The target was a PqqD family protein from Bacillus.

Target sequence: MDISVNKDVIVYEENNEIILVNMIKNNFYALDHTGSEIWKKIELLSEVTKIIDSIFQEFDGEREVIKNEIMDFIFNLEKAGVIEIDK

Starting nanobody, numbered sequentially along the chain rather than by an antibody scheme: EVQLVESGGGVVQPGRSLRLSCAASGFTISSYSMHWVRQAPGKGLEWIGNINSGGRTNYNPSLKSLVTISRDDSTNTLYLQMNSLRAEDTAIYYCARVEEGFSVDSGAAVSWGKGTLVTVSS

Computed backbone of the complex, before any changes:
């Protein structure tokens, strides 16, 4: 599964706060600390399995719990029109 | 009932300064991340900056030298100070409430004001 950031989304970051602005839907989303860390991996890796593996290597926790949280976050970003998922 | 009411907009000359207010009711602004955003005619939404519950401010890098966000907890009011105004700063300015620590998976709990129009024109 490959992820691309929608070109109509502008990303702002300062002091570990990330703001995503959807220029088409005229809405914005503020990510918490955990969401901001996942977002950085999305931008860097663009592939779901690589993102999950990278986060699991860097953070303590059970792999299934980490995977489920990441997948939920990714699907919510897709629902918000921030990303597109290539099946 | 949560309400956000912006005021202080109007017609101003280029190069002048303007201070916008956002009066909040139904909640305590110091408990939330409070944001300013704007929308110029024919353009998409532009994020200006925020002040979080701890008082830390963050700004859009392209606007950082021109704007200052503050709040007065005793009057429950958010402020946007804008300096050296230019024609491209003509927009409707909105304040917005966002709950800190809010993840995208629980939906955006963003409450918006009605907006105040700023027109920069000679």
């Amino acid at each position: 599964m490959d992820i691309s950031v929608n070109k109509d989304v502008i990303v702002y970051e300062e002091n570990n706060e990330i703001i995503l602005v959807n220029m088409i839907k005229n809405n914005f989303y503020a990510l918490d600390h955990t969401g901001s860390e996942i977002w950085k991996k999305i931008e860097l890796l663009s592939e779901v399995t690589k993102i999950i593996d990278s986060i699991f290597q860097e953070f303590d926790g059970e792999r299934e719990v980490i995977k489920n949280e990441i997948m939920d976050f990714i699907f919510n970003l897709e629902k918000a029109g921030v990303i597109e998922i290539d099946k | 009932e949560v309400q956000l009411v912006e005021s202080g907009g109007g017609v101003v000359q280029p190069g002048r300064s303007l201070r916008l207010s956002c009066a909040a009711s139904g909640f305590t602004i110091s408990s939330y991340s409070m944001h300013w955003v704007r929308q110029a005619p024919g353009k998409g939404l532009e994020w200006i900056g925020n002040i979080n519950s701890g008082g830390r401010t963050n700004y859009n890098p392209s606007l950082k030298s021109l704007v200052t966000i503050s709040r007065d907890d005793s009057t429950n009011t958010l402020y946007l100070q804008m300096n050296s105004l230019r024609a491209e700063d003509t927009a409707i300015y909105y304040c917005a409430r966002v709950e800190e620590g809010f993840s995208v998976d629980s939906g955006a709990a963003v409450s918006w004001g009605k907006g105040t129009l700023v027109t920069v024109s000679s």

Every structure and outcome described here was computed, and no binding was measured.

The first trial made two swaps in the nanobody, N58K in CDR2 and F102W in CDR3. N58 had rested against target E14 and hydrogen-bonded to N15 and E17, while F102 only grazed target A30, L31 and D32. Computed binding went down, so the starting sequence remained the working design. The variant had no reliable placement on the target. Losing the asparagine's hydrogen bonds was a plausible cause, but the bulkier tryptophan could also have contributed.

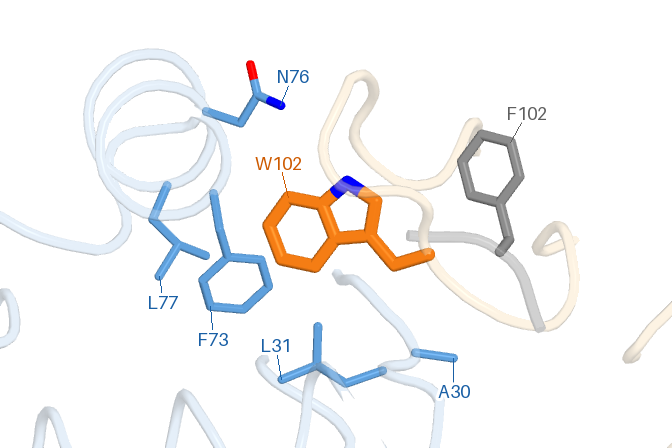
F102W near target A30, L31, F73, N76 and L77, with the old side chain gray, the new one orange and target residues blue. Here and below, any dashes link polar atoms that lie close in one sampled model; only those that persist from model to model count as bonds in the text.

The second trial paired D105F with S106L in CDR3. D105 had made no consistent contact, and S106 just brushed target N76. The pair came out ahead in the prediction and was carried forward. F105 lay against target D32, T34, G35, I38, E69 and F73, with a main-chain hydrogen bond to the D32 backbone, and L106 met Y29, N76 and L77. Binder S103 gained a hydrogen bond to target N76, while binder V104 let go of F73, N76 and L77. The loop had apparently shifted to bury the new hydrophobic side chains against the target's helices.

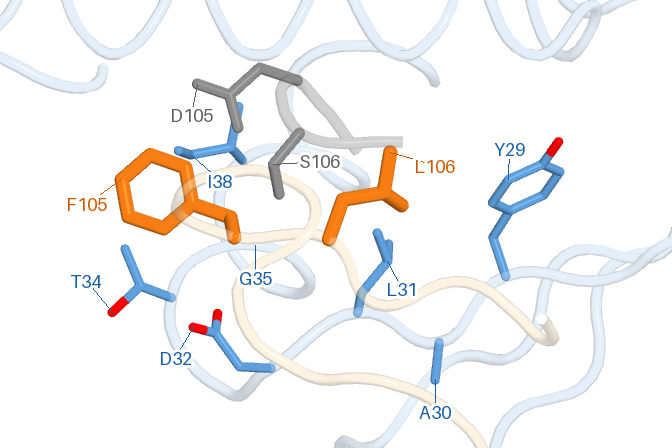
D105F and S106L with target Y29, A30, L31, D32, T34, G35 and I38, the old binder superposed on the new pose.

Next came N50I and Y59F in CDR2. In the working design, N50 made only glancing contact with target E17, and Y59 had a backbone hydrogen bond with target E14. These swaps were predicted to diminish binding greatly and were dropped. No dependable complex emerged to explain why. Each removed a polar group, which may have mattered beside the acidic target residues or within the nanobody itself.

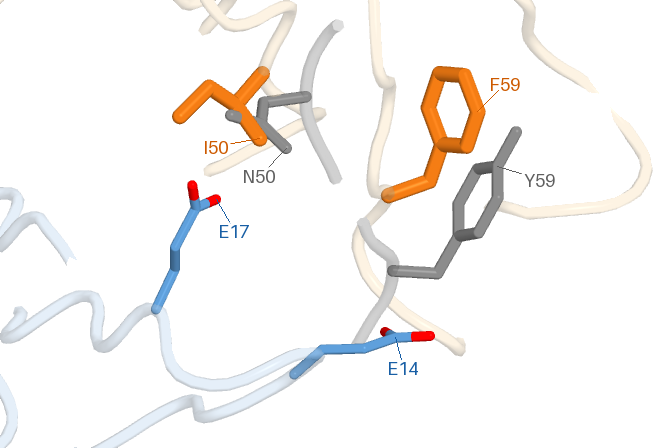
N50I and Y59F beside target E14 and E17.

The fourth trial was H35V, at a CDR1 position where the histidine sat against target F28. Computed binding fell sharply, and the histidine stayed. The variant could not be placed with confidence. A short, branched valine probably could not reach the phenylalanine as the histidine ring had.

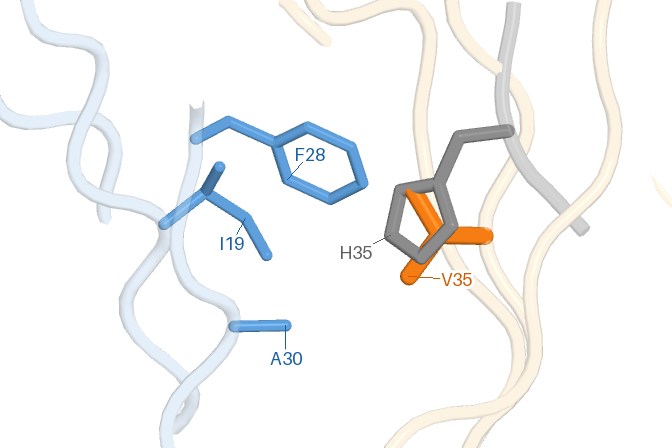
H35V with target I19, F28 and A30.

G107V then added a side chain to a CDR3 glycine whose backbone was hydrogen-bonded to that of target A30. It came out behind in the prediction and was set aside. The bond to A30 survived, but binder S103 lost its hydrogen bond to target N76, and binder F105 no longer leaned on D32. The branched side chain seemed to disturb the neighboring stretch of loop.

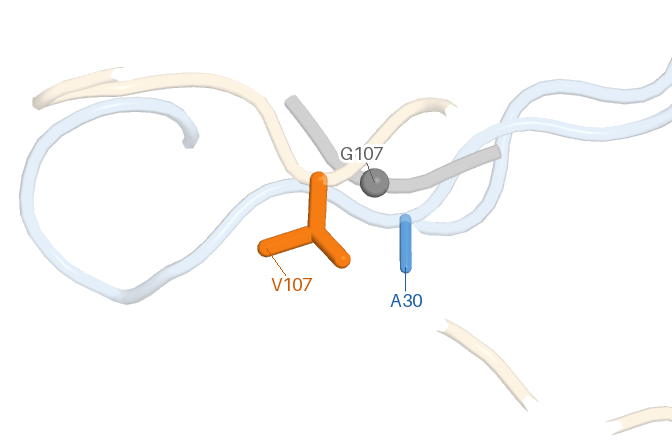
G107V next to target A30.

The sixth trial combined A96Y and S103L in CDR3. A96 had touched target F28, and S103 had both touched and hydrogen-bonded to target N76. The prediction put this variant far behind, leaving the working design as it was. With no trustworthy pose, the cause was uncertain: tyrosine may have crowded F28, and a leucine side chain could not supply a hydrogen bond.

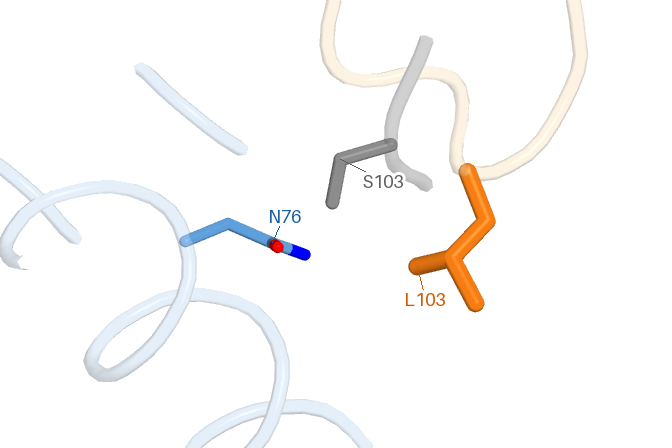
S103L beside target N76, with the variant superposed on the earlier design's pose.

N58H and L106T followed. Binder N58 still engaged target E14, N15 and E17, and binder L106 covered Y29, N76 and L77. Computed binding went down steeply, and neither swap was kept. The nanobody found no convincing position on the target. Histidine may have fitted the asparagine's hydrogen-bond geometry poorly, and threonine offered less hydrophobic surface than leucine, but their effects could not be separated.

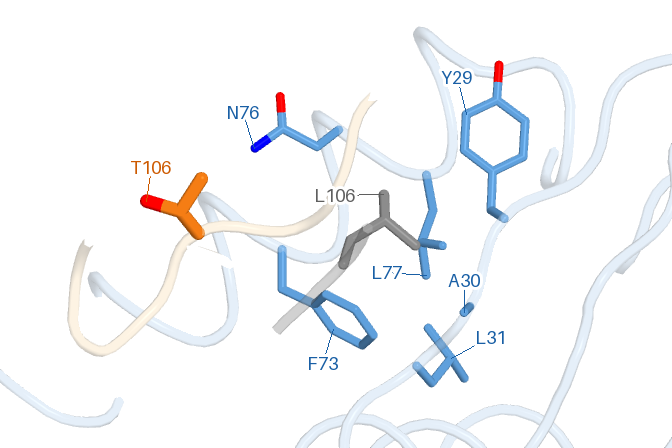
L106T among target Y29, A30, L31, F73, N76 and L77, with the variant overlaid on the earlier design's pose.

In the eighth trial, A108G removed a CDR3 methyl group that rested on target Y29. The swap was predicted to diminish binding, so alanine was retained. Glycine made no lasting contact, binder S103 came away from target N76, and framework Q39 lost its hydrogen bond to target N26. The methyl probably helped seat the loop, and glycine's flexibility may have added to the cost.

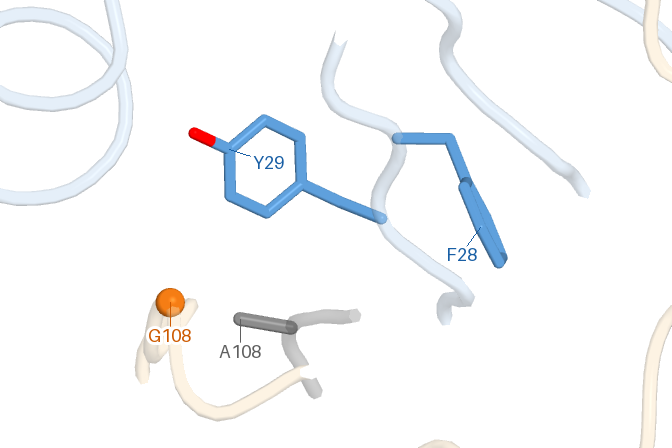
A108G with target F28 and Y29.

The ninth trial, V104I, enlarged a CDR3 residue that had lacked a steady partner since the second trial. Computed binding went up, and I104 joined the working design. The isoleucine reached target E69, D72 and F73, although the hydrogen bond from binder Q39 to target N26 disappeared. One extra carbon was apparently enough to span the gap to the helix, where even acidic residues have nonpolar stems to pack against.

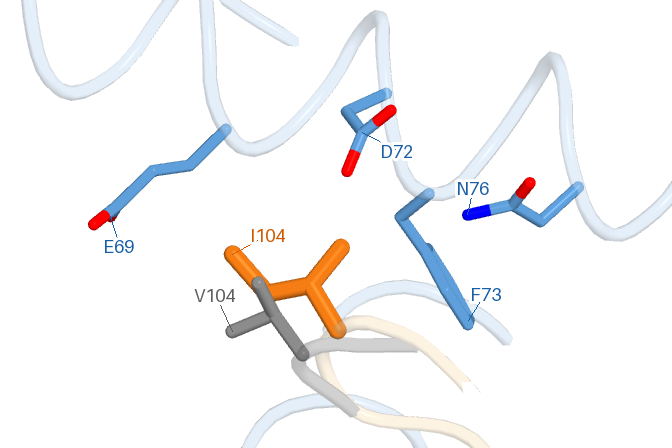
V104I with target E69, D72, F73 and N76.

F105D then restored the starting aspartate. Binder F105 had been nestled among target D32, T34, G35, I38, E69 and F73, its backbone bonded to that of D32. The reversal came out far behind in the prediction and was discarded. Aspartate merely skimmed F73, and the backbone bond between binder A109 and target F28 was lost too. This single swap showed how much the model depended on F105, probably because a small carboxylate neither filled the site nor suited the nearby acids D32 and E69.

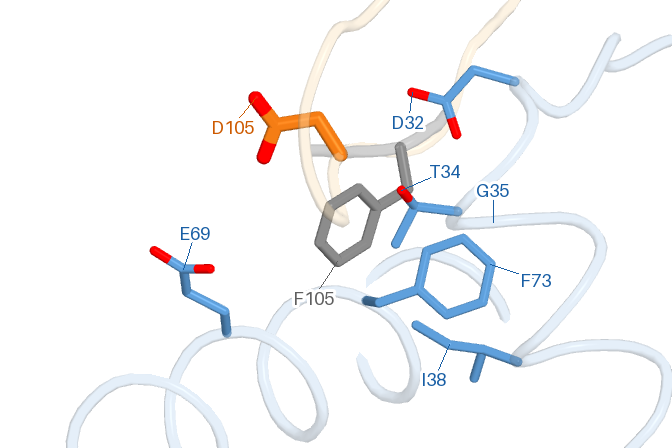
F105D with target D32, T34, G35, I38, E69 and F73.

The eleventh trial was S103H, replacing the serine that sat against target N76 and hydrogen-bonded to it. Computed binding went down, and serine stayed. Histidine actually touched more of the target, lying along D72, F73 and N76 and hydrogen-bonding to D72 instead. The contacts did not readily explain the loss, though the small serine's bond to N76 may have been the better fit.

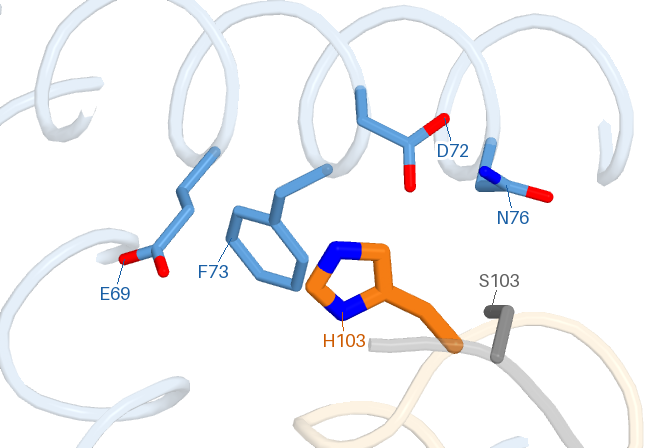
S103H with target E69, D72, F73 and N76.

The twelfth trial put two serines into CDR3, L106S and A108S. By then L106 lay against target Y29, F73 and L77, with A108 also on Y29. Together they were predicted to diminish binding severely and were not adopted. S108 still touched Y29, but S106 had only a faint contact with target D32. Binder F105 lost its backbone bond to D32, and framework L45 left target V21. The contacts cast more suspicion on position 106, without settling the matter.

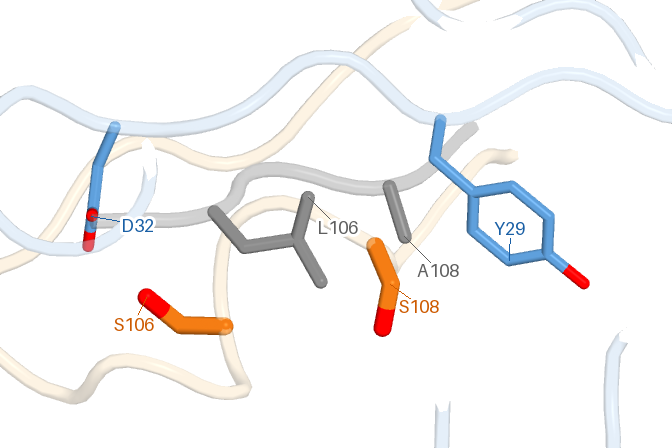
L106S and A108S with target Y29 and D32, the old binder overlaid on the new pose.

N58Y was tried alone, at the CDR2 asparagine that touched target E14 and hydrogen-bonded to N15 and E17. It finished far behind in the prediction, and N58 was kept. As in the variants carrying lysine or histidine here, no reliable pose was found, but this time no second swap shared the blame. The compact amide probably suited this polar patch in a way larger side chains could not.

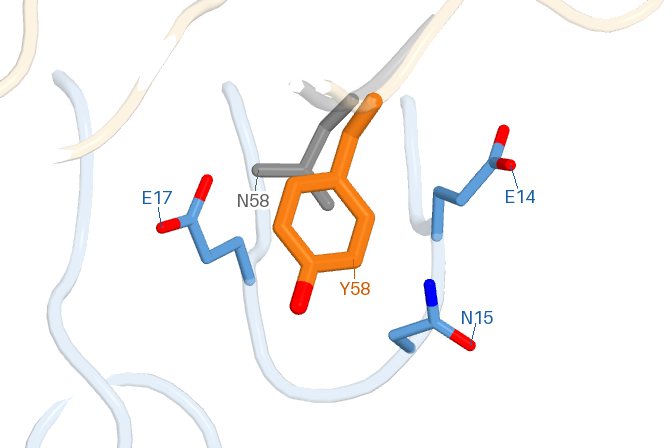
N58Y with target E14, N15 and E17.

The fourteenth trial made L106S by itself, removing the leucine that covered target Y29, F73 and L77. Computed binding dropped heavily, and the leucine remained. Serine held no stable contact, and again binder F105 lost its bond to target D32 and binder L45 its contact with V21, although binder Q39 regained its bond to N26. L106S was thus sufficient for a large predicted loss, presumably because the leucine both buried hydrophobic surface and held the loop in place.

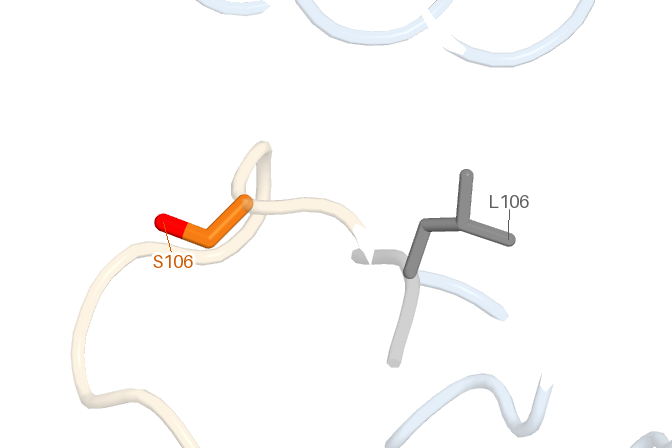
L106S, with the old binder superposed on the new pose.

N52D in CDR2 and G107Q in CDR3 came next. N52 had been at the edge of contact with target E17, and G107 had its backbone bond to target A30. The pair came out behind in the prediction and was left out. Q107 kept that bond and added packing against A30, while D52 had no regular partner. Aspartate may have been repelled by E17, or the loop may have preferred glycine, as G107V had suggested.

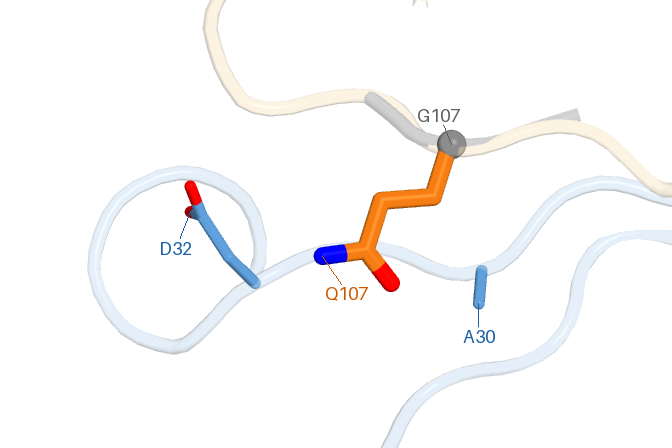
G107Q with target A30 and D32.

The sixteenth trial was A109V, at a CDR3 alanine that touched target F28 and shared a backbone hydrogen bond with it. The swap was predicted to boost binding and entered the working design. Valine stayed against F28, though without the hydrogen bond. Packing also lapsed between binder L45, S103 and L106 and target N27, N76 and L77, respectively. The contacts alone did not account for the gain, but valine may have covered the aromatic ring more fully.

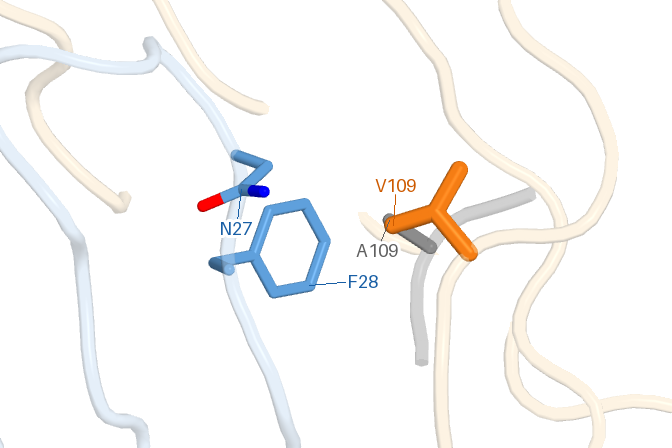
A109V with target N27 and F28.

S103E and V110D then introduced two acids into CDR3. S103 had been hydrogen-bonded to target N76, whereas V110 by now had no persistent contact. Computed binding went down, and both were rejected. E103 touched N76 without the hydrogen bond, and D110 found no partner. The lost bond or the added negative charge near an acidic helix could have been responsible, though an effect of D110 on the loop could not be excluded.

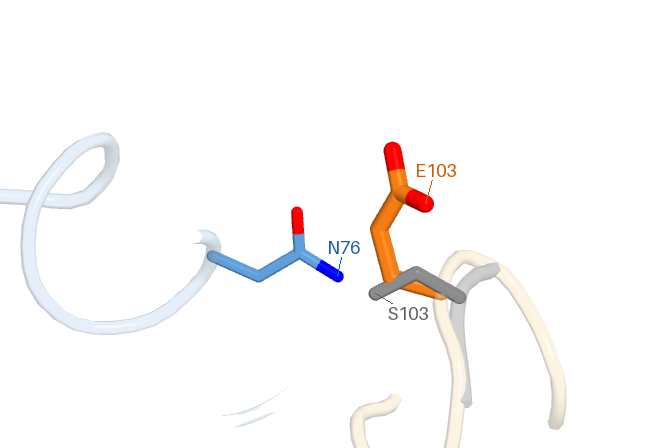
S103E beside target N76.

The eighteenth trial combined E100F and A108V in CDR3. E100 had not been steadily engaged, and A108 rested on target Y29. Computed binding was essentially unchanged, so the working design stood. F100 reached target A30, L31 and D32, V108 stayed on Y29, and binder L45 regained target N27, but binder S103 lost its hydrogen bond to N76. The gains and the loss may simply have offset each other.

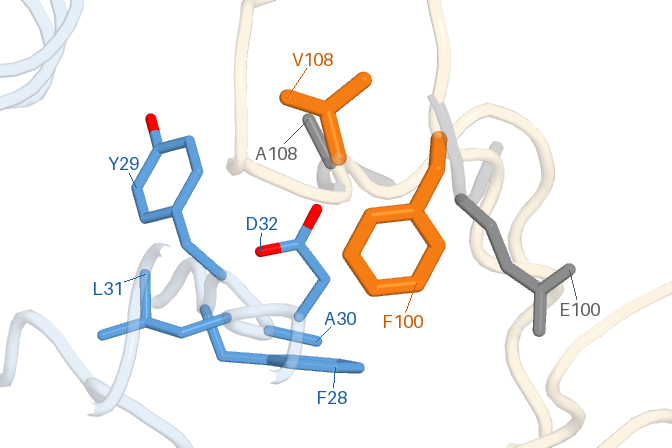
E100F and A108V with target F28, Y29, A30, L31 and D32.

The best design overall carried V104I, D105F, S106L and A109V, all in CDR3. It came out far ahead of the starting nanobody in the prediction, with a confidently modelled interface.

Final sequence: EVQLVESGGGVVQPGRSLRLSCAASGFTISSYSMHWVRQAPGKGLEWIGNINSGGRTNYNPSLKSLVTISRDDSTNTLYLQMNSLRAEDTAIYYCARVEEGFSIFLGAVVSWGKGTLVTVSS

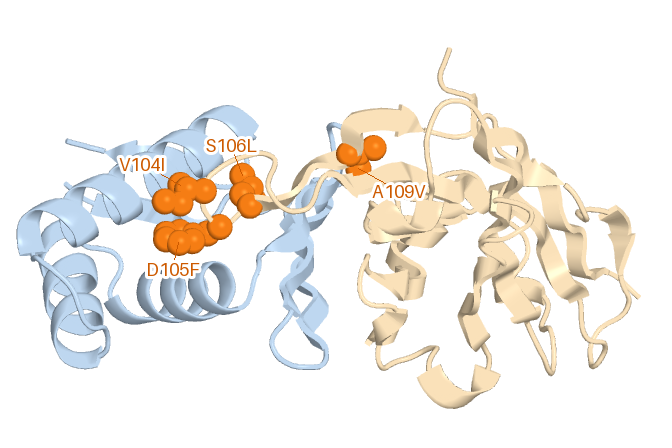
The final complex, with the target pale blue, the binder pale orange and the side chains that differ from the start shown as orange spheres.

Against this target, the predictions favored a hydrophobic CDR3 laid across the helices and the adjoining strand. Its clearest anchors were an aromatic ring at binder position 105, against target T34, G35, I38 and F73, and a leucine at 106, against Y29 and F73. Returning either to its small polar original was very costly. Isoleucine at 104 and valine at 109 did better than their smaller predecessors. Glycine was preferred at 107, where the backbone paired with target A30, and position 108 was best left with a small side chain on Y29.

Elsewhere, the predictions favored keeping target F28 enclosed by binder H35, V37, A96, V98, V109 and W112, with framework L45 and W47 covering nearby strand residues. The polar contacts called for compact side chains: asparagine at binder 58 for target E14, N15 and E17, alongside the salt bridge from binder K64 to E14, and serine at 103 for target N76. The changes to avoid were enlarging N58, S103 or G107, shrinking H35 or A108, and putting an acid at 105. Added contacts did not by themselves raise computed binding, particularly when they came at the expense of the serine's hydrogen bond.